The starting design is an 86-residue helical minibinder that lays its first two helices along a long helix of the target, a CopG-family ribbon-helix-helix protein from Campylobacterales. The binding outcomes described here all come from computation, as do the structures, and none has been measured.

Target sequence: MYDDNESDLHKISSNIHSLSKTLHEVKTLIKDKEEKLKVISKRDKKRRESLKIAQMKFVNVSTNIKAEEYTKLESRLKELKMSKSAYLKMLIESDLNIANKV

Starting design: SDEIEEQARLAEKRITQIDNLHDAMKRGFETLQRKWPNLSKAERKRIISALKGADEVLEEVLENPDVSLEVIEENLDIVESAVALL

Co-folded model of the target and the binder:
Amino acid sequence: MYDDNESDLHKISSNIHSLSKTLHEVKTLIKDKEEKLKVISKRDKKRRESLKIAQMKFVNVSTNIKAEEYTKLESRLKELKMSKSAYLKMLIESDLNIANKV
Amino acid sequence: SDEIEEQARLAEKRITQIDNLHDAMKRGFETLQRKWPNLSKAERKRIISALKGADEVLEEVLENPDVSLEVIEENLDIVESAVALL
Repeated sequence: MYDDNESDLHKISSNIHSLSKTLHEVKTLIKDKEEKLKVISKRDKKRRESLKIAQMKFVNVSTNIKAEEYTKLESRLKELKMSKSAYLKMLIESDLNIANKV
Repeated sequence: SDEIEEQARLAEKRITQIDNLHDAMKRGFETLQRKWPNLSKAERKRIISALKGADEVLEEVLENPDVSLEVIEENLDIVESAVALL
């Protein structure tokens, strides 16, 4: 007598065994992805700590200036062959040293 | 970042639940074989339907490792519930 349940039973039995190998391959791929994510997370944590330590040693200072003043600043930086950061540091340190002598 | 750590956690949980579904399928099949002569036609159909659902989910996982964790967990519950009625 034909029985759809018996046909399904045999198919399920066959698939249980055949799935073991192919599921192992898929689990390996998922595990490899997990390990890559852990490496990225470790690098990100190390980078954040380095930035935090750098911030503790230095303070950022910013302000707005007129466009006309910025044009003059750019010309001056070209003459001195200096970056904006180096130039501004030089000016700040120079003024602070003068104030200390007076 | 938190998102990267969550993705790693979900990958580990996905591996676990794939294994759990496959193991539940194996145990459900073994229980079905053992109890087969004592099961009604309706009882046999119910457990076979649950096992077919688990098989279909696991085959989908082979083609798409990003199959929803919710889908895997729902089918695990279905198989375990069906076996518990035997």

Binder H22, M25, F29, L51 and L58 cover a hydrophobic stripe made of target L9, I12, I16, L19 and L23, while binder I15 rests on target I30. Salt bridges join binder D19 to target K27 and binder K52 to target D8. Each mutant is compared with the reference, the best design so far, and all edits are in the binder.

The first mutant, F29H, is predicted to bind far more tightly. Like the phenylalanine, the histidine packs against target L9, I12, S13 and I16, but it also hydrogen bonds to the backbone of L9. A compact ring with a polar edge seems to suit this site. The mutant becomes the reference.

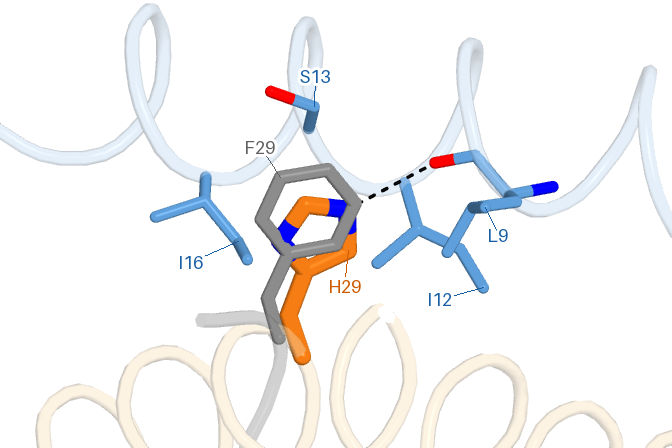
F29H beside target L9, I12, S13 and I16, with the old side chain gray, the new one orange and target residues blue. Dashes in these pictures mark polar contacts in a single prediction; a bond that most other predictions lack is treated as absent in the text.

Together, S1Q, E12Q, H29Q and K45V are predicted to destabilize the complex greatly. Glutamine 29 still reaches target S13 and I16 but loses L9, I12 and the backbone hydrogen bond. This is the likeliest cause, since the other edited positions make little contact.

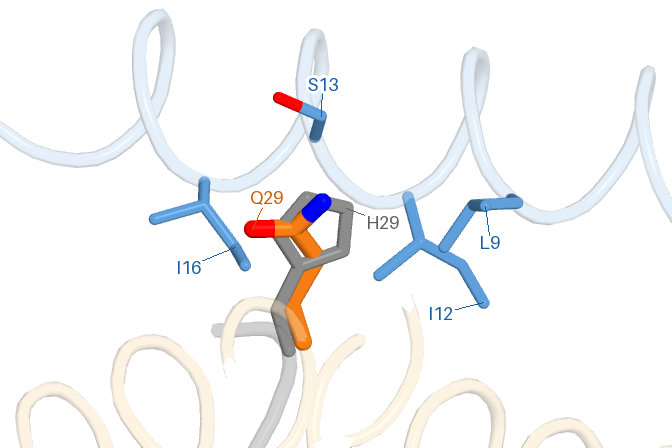
H29Q with target L9, I12, S13 and I16.

A mutant with E12R, H22F, M25L and W36R is predicted to bind more weakly. The arginines form salt bridges with target E34 and E6, and F22 trades a hydrogen bond for packing on target I16. However, L25 loses target L19, and position 36 no longer covers target N5 and L9. The lost packing may outweigh the new charge pairs.

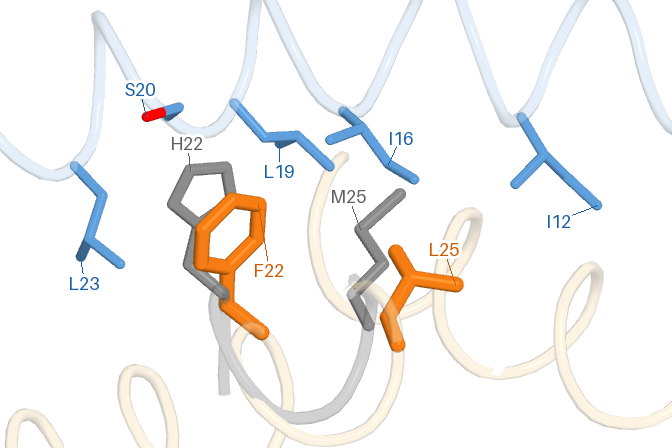
H22F and M25L among target I12, I16, L19, S20 and L23.

H22V alone is predicted to destabilize the complex severely, and the binder cannot be placed reliably. The histidine bonds to the backbone of target I16 and lies against L19, S20 and L23. A short, branched valine probably cannot span that surface.

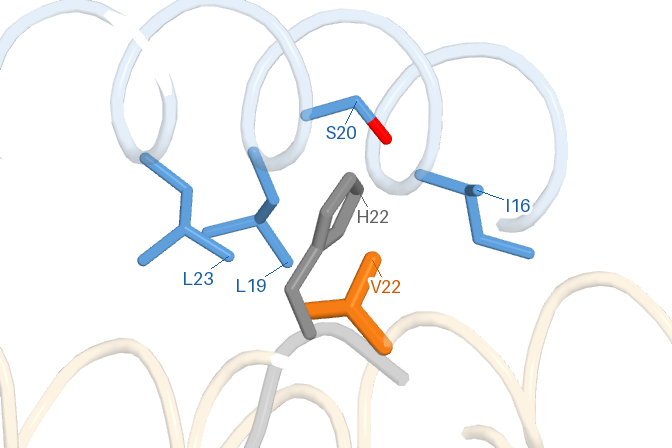
H22V at target I16, L19, S20 and L23.

With H22F, K45R and E59Q, the binder is predicted to bind more tightly. Phenylalanine covers target I16, L19, S20 and L23, suggesting that a ring matters more here than a hydrogen bond. Where lysine 45 only grazes target N5, arginine hydrogen bonds to it and pairs with target D8. Position 59 stays peripheral. The credit cannot be divided, and all three edits enter the reference.

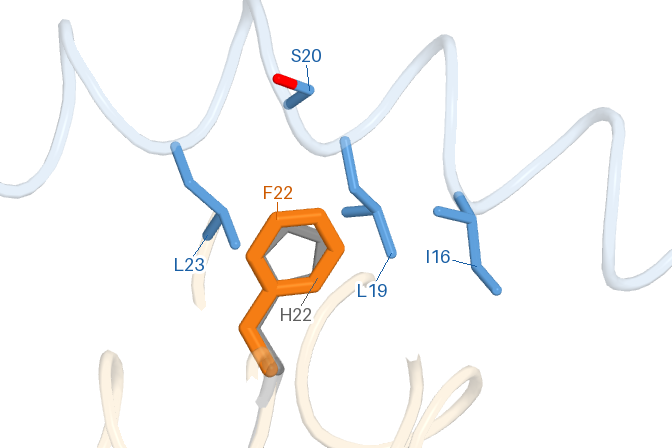
H22F against target I16, L19, S20 and L23.

The set E5D, R14P, I15Q and R45L is predicted to bind far more weakly, with no dependable binding geometry. Proline is likely to disrupt helix 1, glutamine puts a polar group where isoleucine packs on target K27, I30 and K31, and leucine cannot replace the bonds from R45 to target N5 and D8. Any of these could contribute.

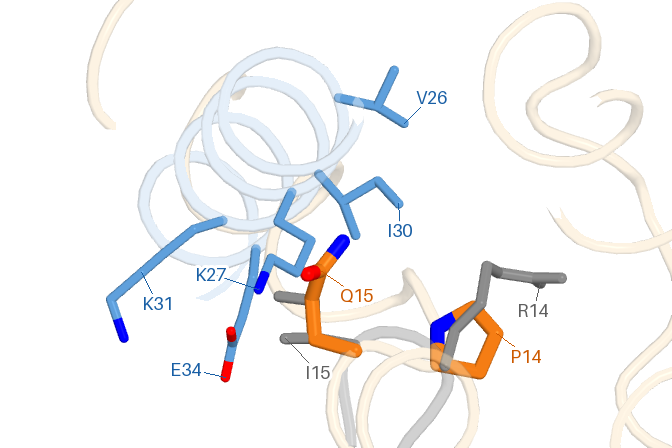
I15Q and R14P, overlaid on the earlier design's pose, near target V26, K27, I30, K31 and E34.

S1K, H29Y and L62M are predicted to destabilize the complex. Tyrosine hydrogen bonds to target S13 instead of the L9 backbone and loses I12, perhaps because it is too long for the site. K1 gives up a hydrogen bond to target R48, and M62 exchanges target L23 for V26.

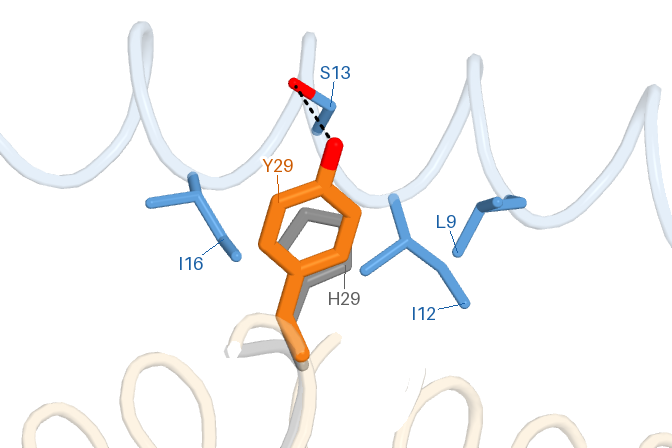
H29Y with target L9, I12, S13 and I16.

Combining E12R, Q33R, E56A and L62P is predicted to stabilize the complex. Arginine 12 turns a like-charge encounter with target E34 into a salt bridge, a plausible source of the gain, although the same edit appears in an earlier, unfavorable mutant. R33 and A56 make no lasting contact. P62 touches only target V26, and may be tolerated because it sits near the end of helix 2. All four are carried forward.

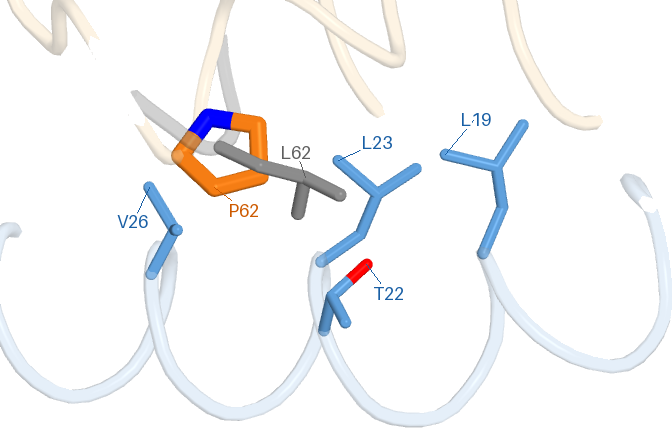
L62P near target L19, T22, L23 and V26.

Tighter binding is predicted for I4A, E5G, S49N and I72L. G5 loses the glutamate's bonds to target S41 and K45, but A4 packs on target I40 and S41, and binder S1, D2 and Q7 pick up target R48, S41 and L37, respectively. Smaller side chains may let the N-terminus settle closer. Positions 49 and 72 are off the interface. This mutant is the new reference.

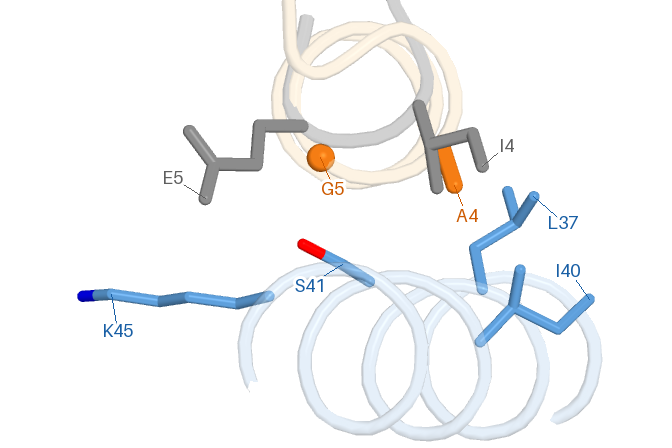
I4A and E5G beside target L37, I40, S41 and K45.

A11K, R12E, L51T and Q59A together are predicted to bind much more weakly. E12 again puts a negative charge beside target E34, T51 leaves target I12 for N15, and A59 loses target L19. Although K11 reaches more of the target, the binder shifts and its N-terminal hydrogen bonds disappear.

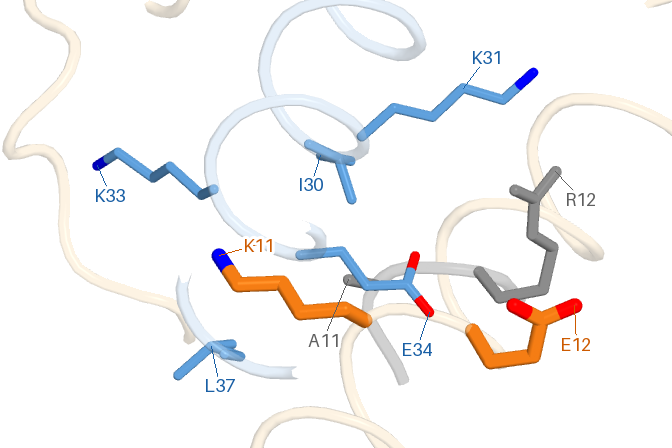
A11K and R12E with target I30, K31, K33, E34 and L37.

The mutant carrying A8I, R12I and D66E is predicted to destabilize the complex sharply. I8 packs more fully on target E34, L37 and K38, yet binder S1 and D2 lose their hydrogen bonds, as though the added bulk lifts the helix end. I12 cannot keep the salt bridge to target E34, and position 66 remains out of contact.

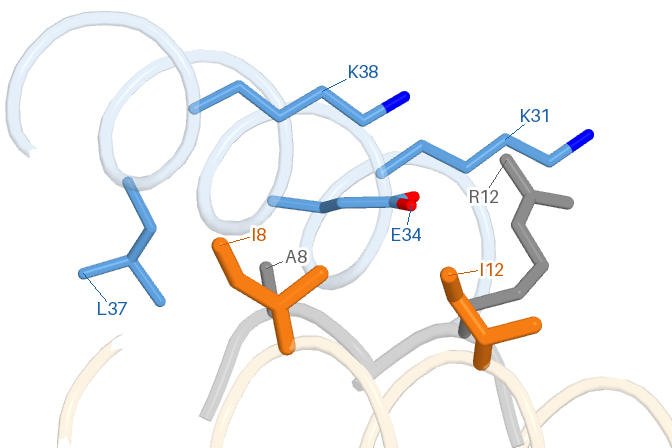
A8I and R12I facing target K31, E34, L37 and K38.

For A8V, L51M and K52R, the prediction is also much weaker binding. M51 and R52 keep their partners, target I12 and D8. Valine 8 presses on target E34, L37 and K38, while binder A11 loses E34 and binder R12 comes near the like-charged K38. Both branched replacements suggest that position 8 has little room, though neither is tested alone.

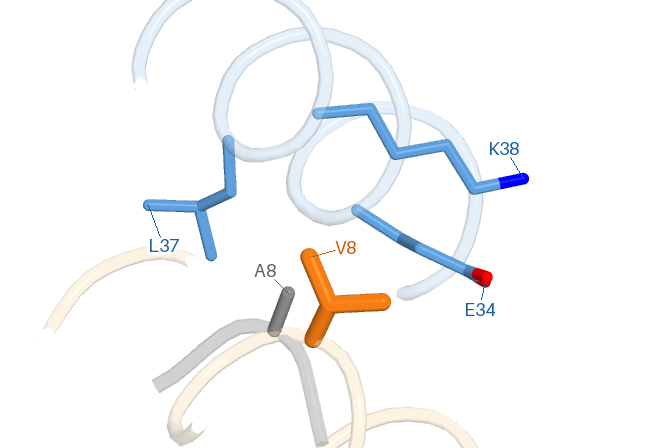
A8V against target E34, L37 and K38.

K26E, G28N, W36K and N49S leave predicted binding about the same, so the reference stays. E26 loses target I16, K36 keeps only target L9, and positions 28 and 49 make no steady contact. The binder shifts, gaining some packing and losing some, which may even out.

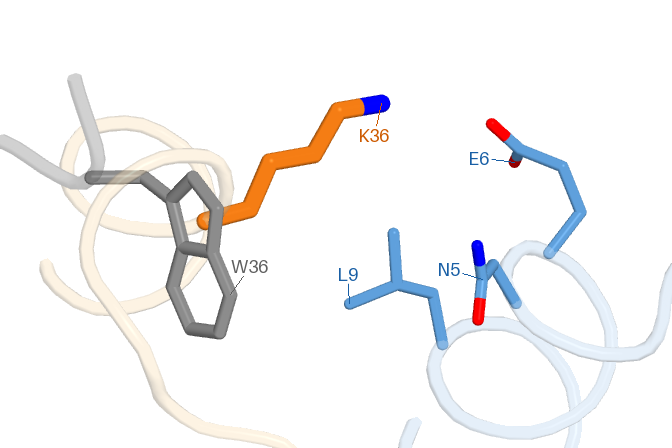
W36K near target N5, E6 and L9.

M25L, E30A, R33Q and W36R are predicted to be roughly neutral and are not kept. L25 loses target L19, Q33 only brushes target L9, and A30 is off the interface. R36 pairs with target E6 and this time retains L9, which may explain why M25L and W36R are tolerated in this setting.

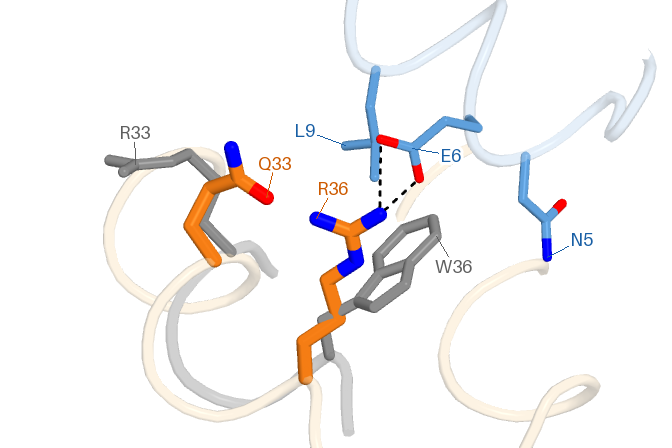
W36R and R33Q with target N5, E6 and L9.

With D2E, G5A, Q7F and R12Q, the binder is predicted to bind more weakly. E2 loses the hydrogen bond to target S41, A5 makes no steady contact, and Q12 gives up target E34. F7 adds packing on target K33, apparently too little to compensate.

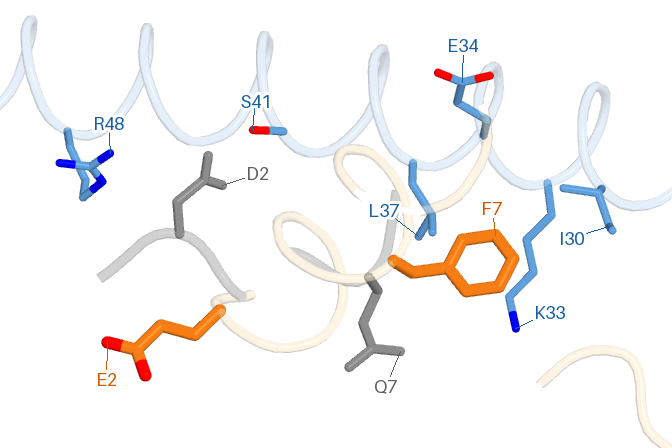
Q7F and D2E with target I30, K33, E34, L37, S41 and R48.

R14H, I15F and D19E are predicted to destabilize the complex. H14 loses target I30, and F15 trades target K31 for V26, while E19 preserves the salt bridge to target K27. A poorer fit around I30 is a possible cause.

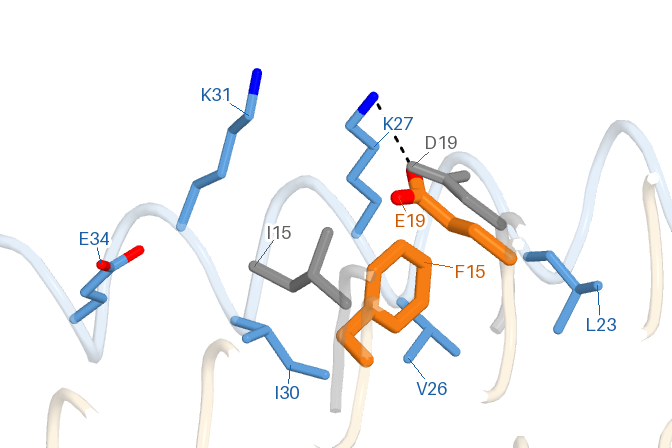
I15F and D19E along target L23, V26, K27, I30, K31 and E34.

The best design overall is the reference reached with I4A, E5G, S49N and I72L, which also carries F29H, H22F, K45R, E59Q, E12R, Q33R, E56A and L62P. It is predicted to bind far more tightly than the starting design, with a confidently modelled interface.

Final design: SDEAGEQARLARKRITQIDNLFDAMKRGHETLRRKWPNLSKAERRRIINALKGADAVLQEVPENPDVSLEVLEENLDIVESAVALL

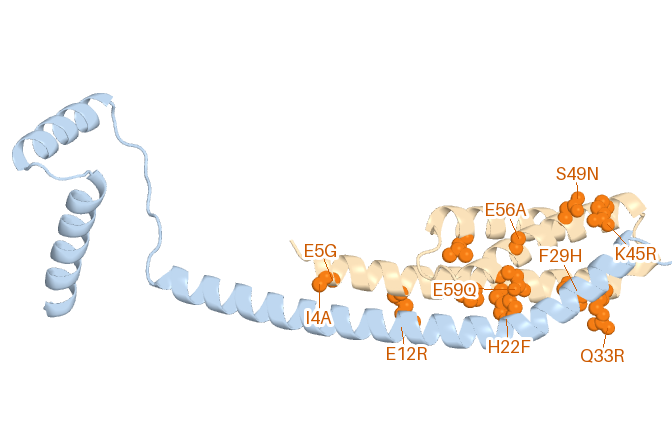
The final complex, with the target pale blue, the binder pale orange and side chains that differ from the start as orange spheres.

The predictions favor a binder that covers the target's stripe from L9 to I30 with well-fitted side chains. Single edits give the firmest evidence: histidine over phenylalanine at binder position 29, and a ring over valine at 22. H29 still packs on target I12, S13 and I16 in the final model, though its backbone hydrogen bond is no longer seen. Binder I15, M25, L51 and L58 supply further hydrophobic cover.

Evidence from grouped edits favors complementary charges along the edges, with binder R12 at target E34, D19 at target K27, and R45 and K52 at target D8. It also favors small residues at binder positions 4, 5 and 8, while 26 and 36 appear more forgiving. The predictions argue against branched bulk at 8, an acid at 12, glutamine or tyrosine at 29, and, more tentatively, proline within helix 1.